# Designing a minibinder for a MarR family regulator

The target is a MarR family DNA-binding transcriptional regulator from Actinoplanes.

Target sequence: MAKTIPDTAEAPPSLAVSAGGYELGYLMLLAGRAVQSAVDEAAAEGGLPAVDLIALYALRVHDGLTAGMVARLLHLQQSSITALADRLERSGLITRERDREDRRRVWLRLTDEGHDLLDRCGTRIRLTVRDRFASLTPDRAAAMAGLLSSVVEPWLTDIVAGARR

Starting binder: SDEETELTALTAFGVYDDAAWLLGPGGPRTNRRSRERNLRRARRRAVRFQREAIRQAAARGNAELVAEALALLAVLRRRFRKLRRRVRR

Folding the sequences together gives this model.
């Protein structure tokens, strides 16, 4: 029994919820690290840092983002996102476009080469992730995706909503 | 190799799977013009990968693999036609 048990109406969900004797937060960490390992392997084969590959995917998902939005989505420091954008542009994987209304904002967008690299790397990642999560039936995988989406959607909305205006 | 051809075909269908998620009703919100542009681009990339798979099979002289790869191109095109109808609604 916890020292305080929050009222479900007033407190955020507790990550102390468990399944099979493990806390939800720990399970999410382990599953996330398994996915990250697949990303690391694919990125190494593609000749780029894993964080760069993740940034490229974010740019596809959101149809372009500012450097600041990428940094927020990926929890990167300013120096890290600047270096990342420079690398990706030098490699021909992204372009930079200055915002019409706020010239301090620079939009990052995928090139065709960036899309092609993501497609090839994505195949490797999907095969590895499929193998590592083979115990999930398609129905259970879809249910898990729905739950995770409900958790992350508010974060994504906050980050992306400002850019859309 | 046959493995290379299979990986290339998996990549082509991976492009479709990603596009179906991103441009479907449960995907991120984007404007209509952007969604149609991204659909056309995704289709182009997917078809290009599948044509490469056909070329790989042909280069090996494997007639059965060529026939299979051609059949998969038809499947891929049908899936993108269905997706386009859903995006345009």
């Amino acid at each position: 029994m916890a020292k305080t048990i929050p009222d479900t109406a007033e407190a955020p969900p507790s990550l102390a919820v468990s399944a099979g004797g493990y806390e939800l937060g720990y399970l999410m960490l382990l599953a996330g690290r398994a996915v990250q390992s697949a990303v690391d392997e694919a990125a190494a084969e593609g000749g780029l840092p894993a964080v760069d590959l993740i940034a490229l995917y974010a740019l596809r998902v959101h149809d372009g983002l500012t450097a600041g939005m990428v940094a927020r989505l990926l929890h990167l420091q300013q120096s890290s996102i600047t270096a990342l954008a420079d690398r990706l542009e030098r490699s021909g994987l992204i372009t930079r476009e200055r915002d019409r209304e706020d010239r301090r904002r620079v939009w990052l967008r995928l090139t065709d080469e960036g899309h092609d690299l993501l497609d090839r790397c994505g195949t490797r990642i999907r095969l590895t992730v499929r193998d590592r999560f083979a115990s999930l039936t398609p129905d259970r995988a879809a249910a898990m995706a729905g739950l995770l989406s409900s958790v992350v959607e508010p974060w994504l909305t906050d980050i992306v909503a400002g850019a859309r205006r | 190799s046959d493995e290379e051809t299979e990986l290339t075909a998996l990549t082509a269908f991976g492009v479709y799977d990603d596009a179906a998620w991103l441009l479907g009703p449960g995907g991120p919100r984007t404007n209509r013009r952007s969604r149609e542009r991204n659909l056309r681009r995704a289709r182009r990339r997917a078809v290009r990968f599948q044509r490469e798979a056909i070329r790989q099979a042909a280069a090996r002289g494997n007639a059965e693999l060529v026939a299979e790869a051609l059949a998969l191109l038809a499947v891929l095109r049908r899936r993108f036609r269905k997706l386009r109808r859903r995006v345009r609604r």

All structures and outcomes here are computed, not measured, with each effect judged by comparing predicted interfaces.

## The binder's helices and connecting loop

Problem: How does L22F/F49K compare with the starting binder?

Solution: Predicted binding is far weaker, so the start remains the running best. Originally, binder L22 in helix 1 rests against target R60 and V61, and F49 in helix 2 against target D119 and R120. The variant cannot be placed reliably, so its contacts offer no explanation.

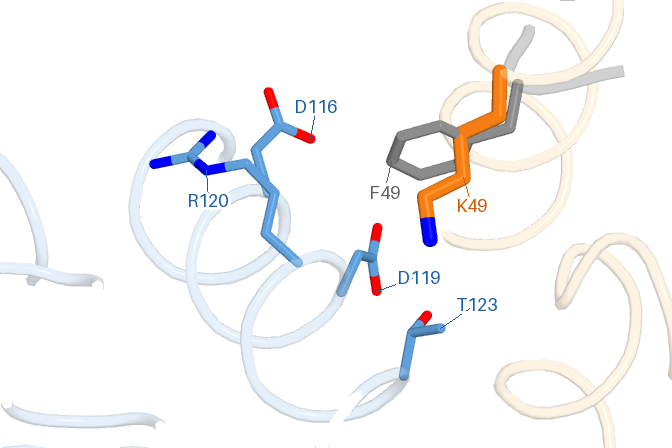
F49K near target D116, D119, R120 and T123, with the old side chain gray, the new one orange and target residues blue. Each close-up shows one of several predicted models, with close polar atoms joined by dashes; a bond that most other predictions lack is treated as absent in the text.

Problem: What does R29K/F49W do?

Solution: Predicted affinity rises, and both substitutions enter the running best. W49 keeps phenylalanine's contacts, reaches target D116 and hydrogen-bonds to target D119. Loop residue K29 only grazes target E153, so the larger ring with its NH donor is the likelier cause, though neither substitution is tested alone.

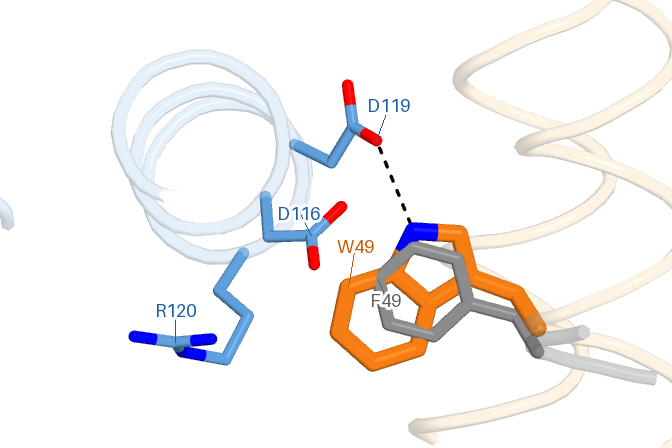
F49W beside target D116, D119 and R120.

Problem: How does L7E/W49Y fare?

Solution: It comes out behind in the prediction and is dropped. E7 turns a marginal contact into a salt bridge with target R124. Y49 hydrogen-bonds to target D116 and D119 but loses tryptophan's packing against D116 and R120, suggesting that added polar bonds may not replace broad coverage.

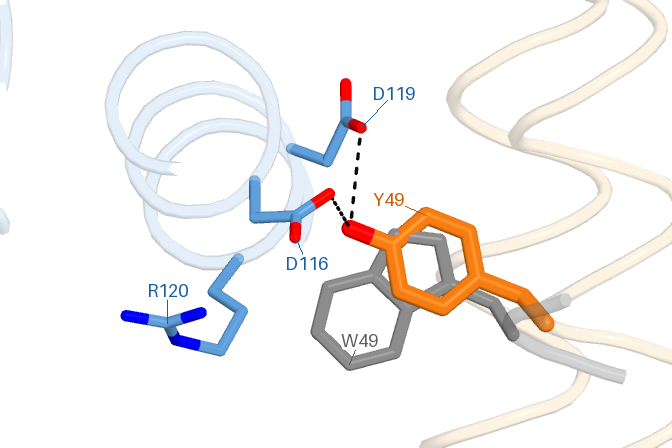
W49Y beside target D116, D119 and R120.

Problem: What follows from L7D/P28V?

Solution: Predicted affinity falls sharply. V28 keeps proline's contact with target V61 and adds H62, but D7 finds no stable partner. The binder also shifts, and its L22 leaves target R60, which may outweigh the added loop contact.

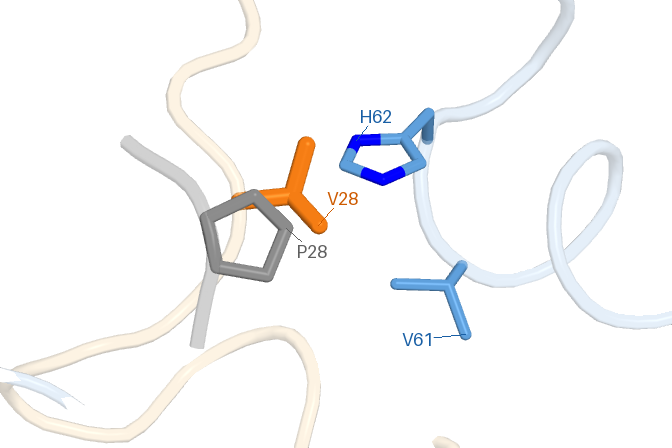
P28V next to target V61 and H62.

## Helix 2 and the target's acidic patch

Problem: What is the effect of R45A/R48E?

Solution: The predicted effect is negative. In the running best, R45 lies against target H115 and pairs with D119, while binder R48 pairs with target D116. Both salt bridges vanish, plausibly because alanine is short and neutral and glutamate shares the patch's charge.

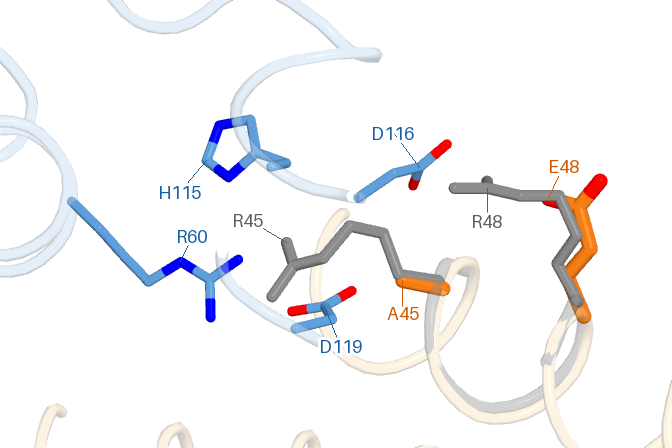
R45A/R48E among target R60, H115, D116 and D119.

Problem: Where does A46G/W49F stand against the running best?

Solution: It is a poorer predicted binder. Returning to phenylalanine gives up packing against target D116 and the hydrogen bond to D119. Binder position 46 has no lasting contact either way, although glycine could loosen the helix.

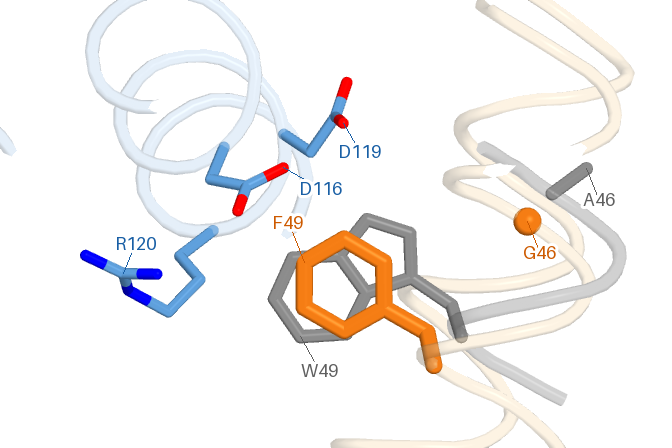
A46G/W49F with target D116, D119 and R120.

Problem: What happens with G14S/R45M?

Solution: Predicted binding is much weaker. Glycine barely meets the target, whereas S14 touches target T123 and hydrogen-bonds to R126. M45 lies against target D112 and H115 but cannot form the D119 salt bridge, hinting that length alone does not replace arginine.

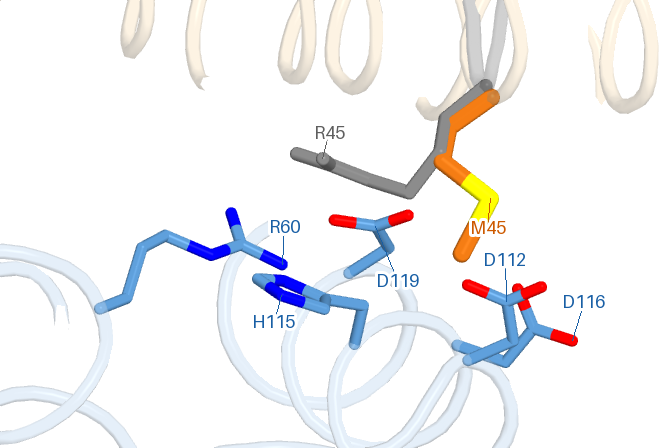
R45M near target D112, H115 and D119.

Problem: How does N38Y/R45Q perform?

Solution: It comes out far behind in the prediction. Y38 trades a faint contact with target D63 for packing against R60. Neutral Q45 hydrogen-bonds to target D116, probably a poor exchange for arginine's hold on H115 and D119.

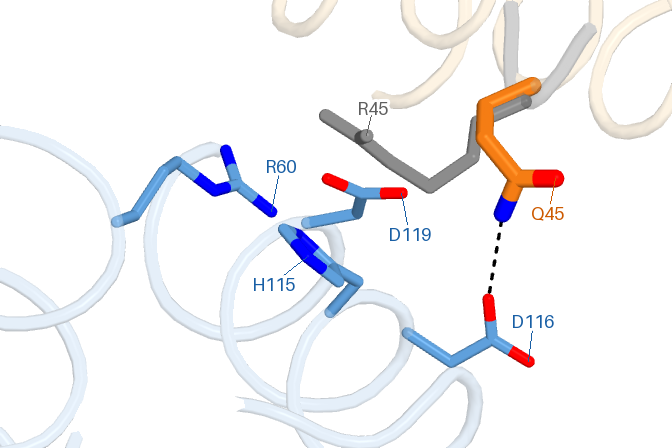
R45Q near target H115, D116 and D119.

## Around target R60, V61 and D63

Problem: What does V15K/L22G do?

Solution: Predicted affinity falls steeply, and no dependable binding arrangement emerges. In the running best, V15 sits against target D119, and binder L22 covers target R60 and V61. Glycine removes that cover and may destabilize helix 1, but lysine could share the responsibility.

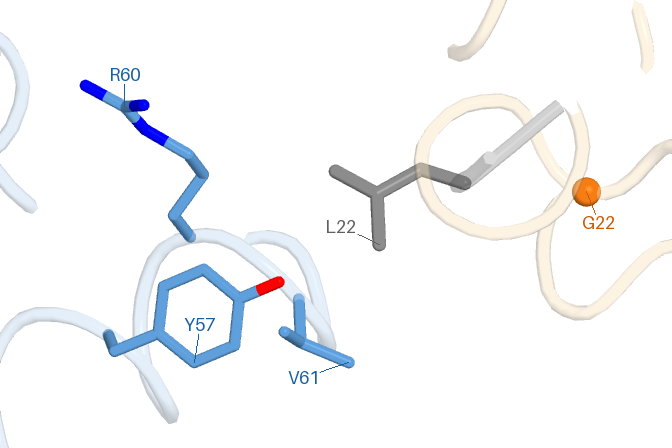
L22G, overlaid on the earlier design's pose, near target Y57, R60 and V61.

Problem: How does G14Q/L22F compare?

Solution: It is a far poorer predicted binder. Q14 settles against target R126, while F22 retains target V61 but loses R60. The flat ring may fit less well than branched leucine, or binder position 14 may need to stay small.

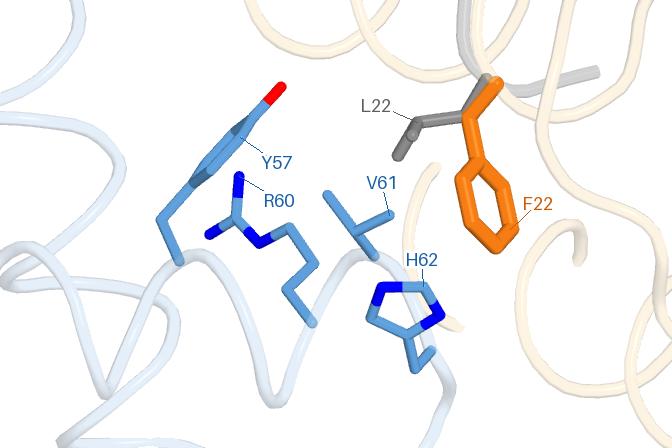
L22F beside target Y57, R60, V61 and H62.

Problem: What results from G26N/N38D?

Solution: Predicted binding is stronger, making this variant the running best. The direct contacts do not explain it: N26 loses a glancing touch with target S149, and D38 puts a negative charge near target D63.

Nearby, binder S34 and R37 release target D63, while binder T30 meets target H62 and binder R32 hydrogen-bonds to the target's R60 backbone. Binder W21 also gains packing against target V61. This rearrangement may supply the benefit.

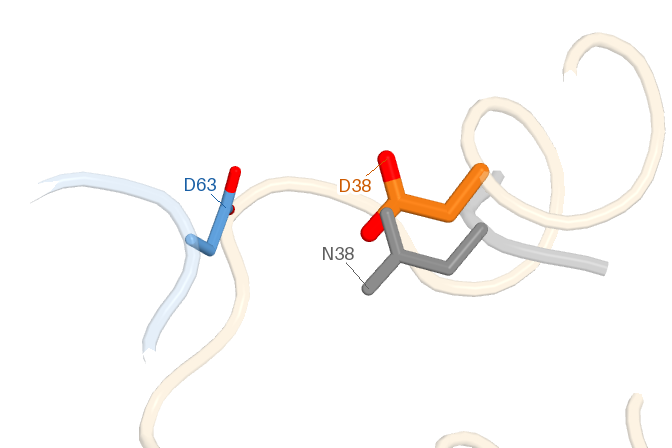
N38D next to target D63.

Problem: How does L7M/L22P fare?

Solution: The predicted effect is strongly negative. The variant has no trustworthy placement, so its contacts are unknown. Proline lacks a backbone NH and may distort helix 1 just where leucine meets target R60 and V61.

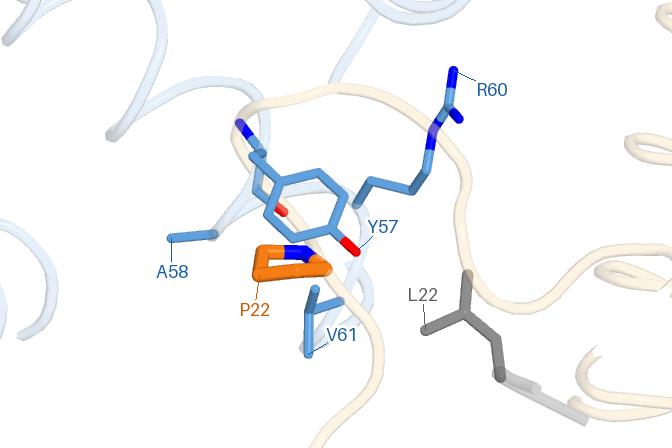
L22P, overlaid on the earlier design's pose, near target Y57, A58, R60 and V61.

## The loop and the face of helix 2

Problem: What is the effect of R33W/R45N?

Solution: Predicted affinity falls a long way. Binder R33 forms salt bridges with target D63 and E97, whereas W33 has no consistent partner. N45 only brushes target H115, D116 and D119. Losing charge pairs at two sites probably accounts for the drop.

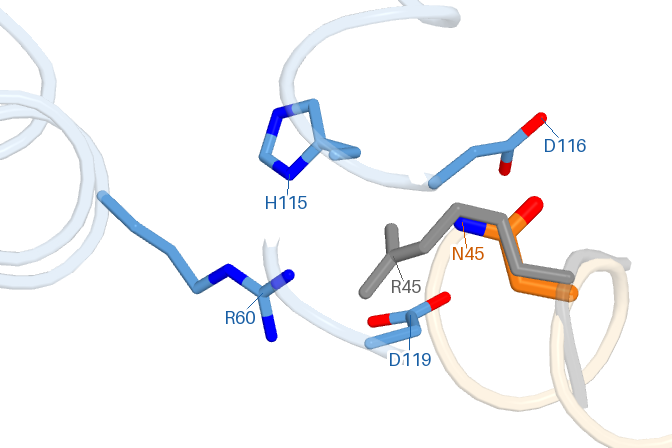
R45N near target H115, D116 and D119.

Problem: Where does L7Y/W49F land?

Solution: It comes out behind in the prediction. Y7 makes fuller contact than leucine, lying against target T123 and L127 and hydrogen-bonding to the R120 and R124 backbone. That apparently cannot offset losing tryptophan's extra contacts, along with those of binder T30 and R32 to target residues 60–62.

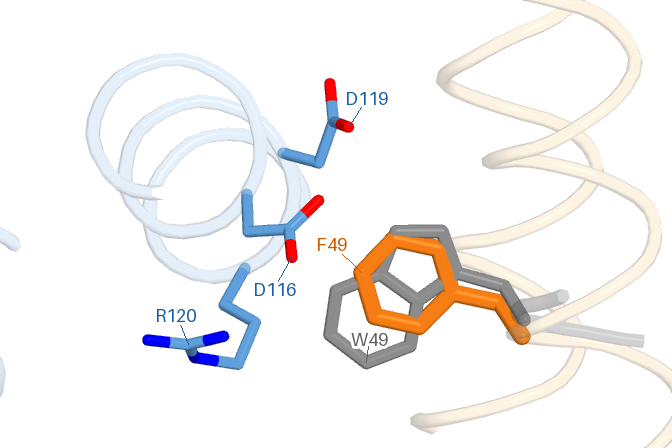
W49F beside target D116, D119 and R120.

Problem: What happens with R45K/R48E?

Solution: Predicted binding is far weaker. K45 pairs with target D116 instead of D119, binder E48 loses arginine's salt bridge, and the binder shifts. Positive charge at position 45 seems insufficient, at least with the charge at 48 reversed.

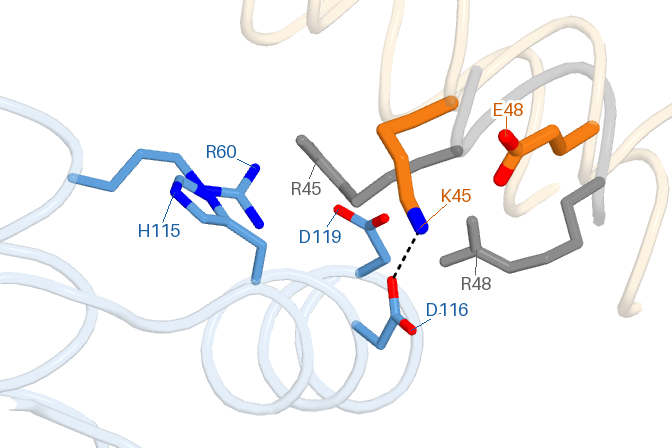
R45K/R48E among target R60, H115, D116 and D119.

Problem: How does R33M/R48E perform?

Solution: It is a poorer predicted binder. M33 merely skims target D63, giving up the salt bridges to it and E97, and binder E48 again leaves target D116 without its partner. Both acidic sites appear to prefer a positive side chain.

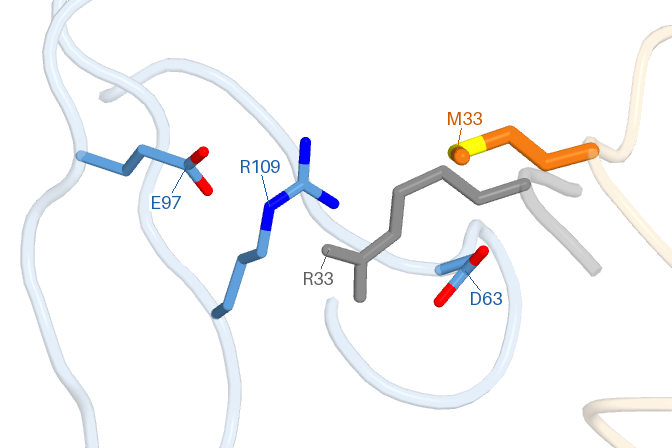
R33M near target D63, E97 and R109.

## Helix 1 near target T123

Problem: What does G14E/L22Q do?

Solution: It comes out far behind in the prediction. E14 gains salt bridges to target R126 and R130, but polar Q22 scarcely reaches target R60 and V61, and neighbouring loop contacts disappear. Losing leucine's packing is a plausible cause, though a cost from replacing glycine cannot be excluded.

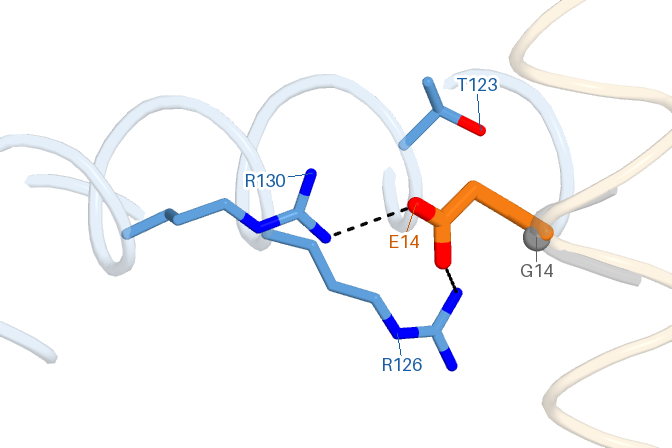
G14E beside target T123, R126 and R130.

Problem: What follows from L7E/S34G?

Solution: Predicted affinity falls. E7 loses leucine's light contacts with target T123, R124 and L127, while binder position 34 stays unengaged. Binder W21, T30 and R32 lose contacts with target residues 60–62, perhaps because glycine loosens the loop.

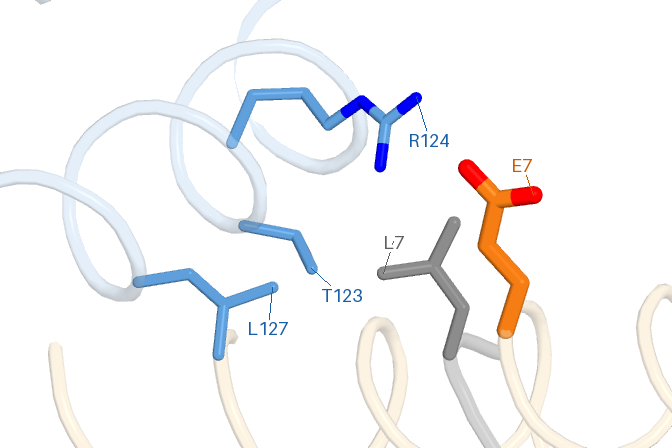
L7E near target T123, R124 and L127.

## The whole interface

The best design overall carries G26N/R29K/N38D/F49W. It is a far better predicted binder than the start, with a confidently modelled interface.

Final binder: SDEETELTALTAFGVYDDAAWLLGPNGPKTNRRSRERDLRRARRRAVRWQREAIRQAAARGNAELVAEALALLAVLRRRFRKLRRRVRR

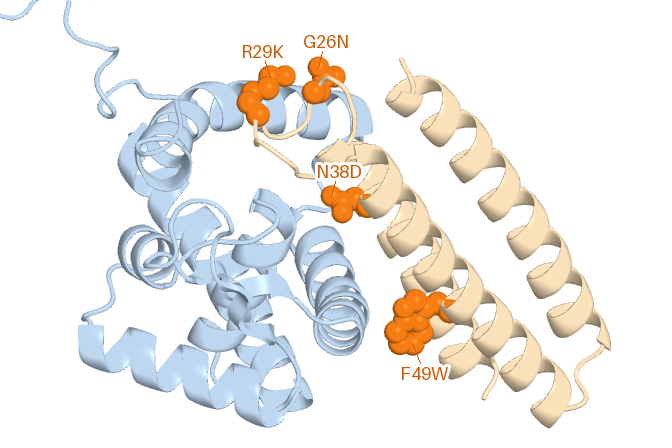
The final complex, with the target pale blue, the binder pale orange and side chains that differ from the start as orange spheres.

Because substitutions come in pairs, preferences at single positions are inferences. On helix 2, the predictions favor arginines at 45 and 48 facing target D119 and D116, and tryptophan at 49 for broad packing plus a hydrogen bond.

On helix 1, they favor leucine at 22 against target R60 and V61. Binder L10, T11, V15, D18 and W21 also carry the interface, though alternatives are mostly untested. Around the loop, they favor R33 pairing with target D63 and E97, and N26 together with D38, which accompanies binder T30 and R32 engaging target residues 60–62.

The predictions disfavor variants that replace L22, remove the arginines at 33, 45 or 48, shrink W49 or put an acid at 7. New contacts at binder positions 7 and 14 never make up for such losses, so the existing packing and charge pairs take priority.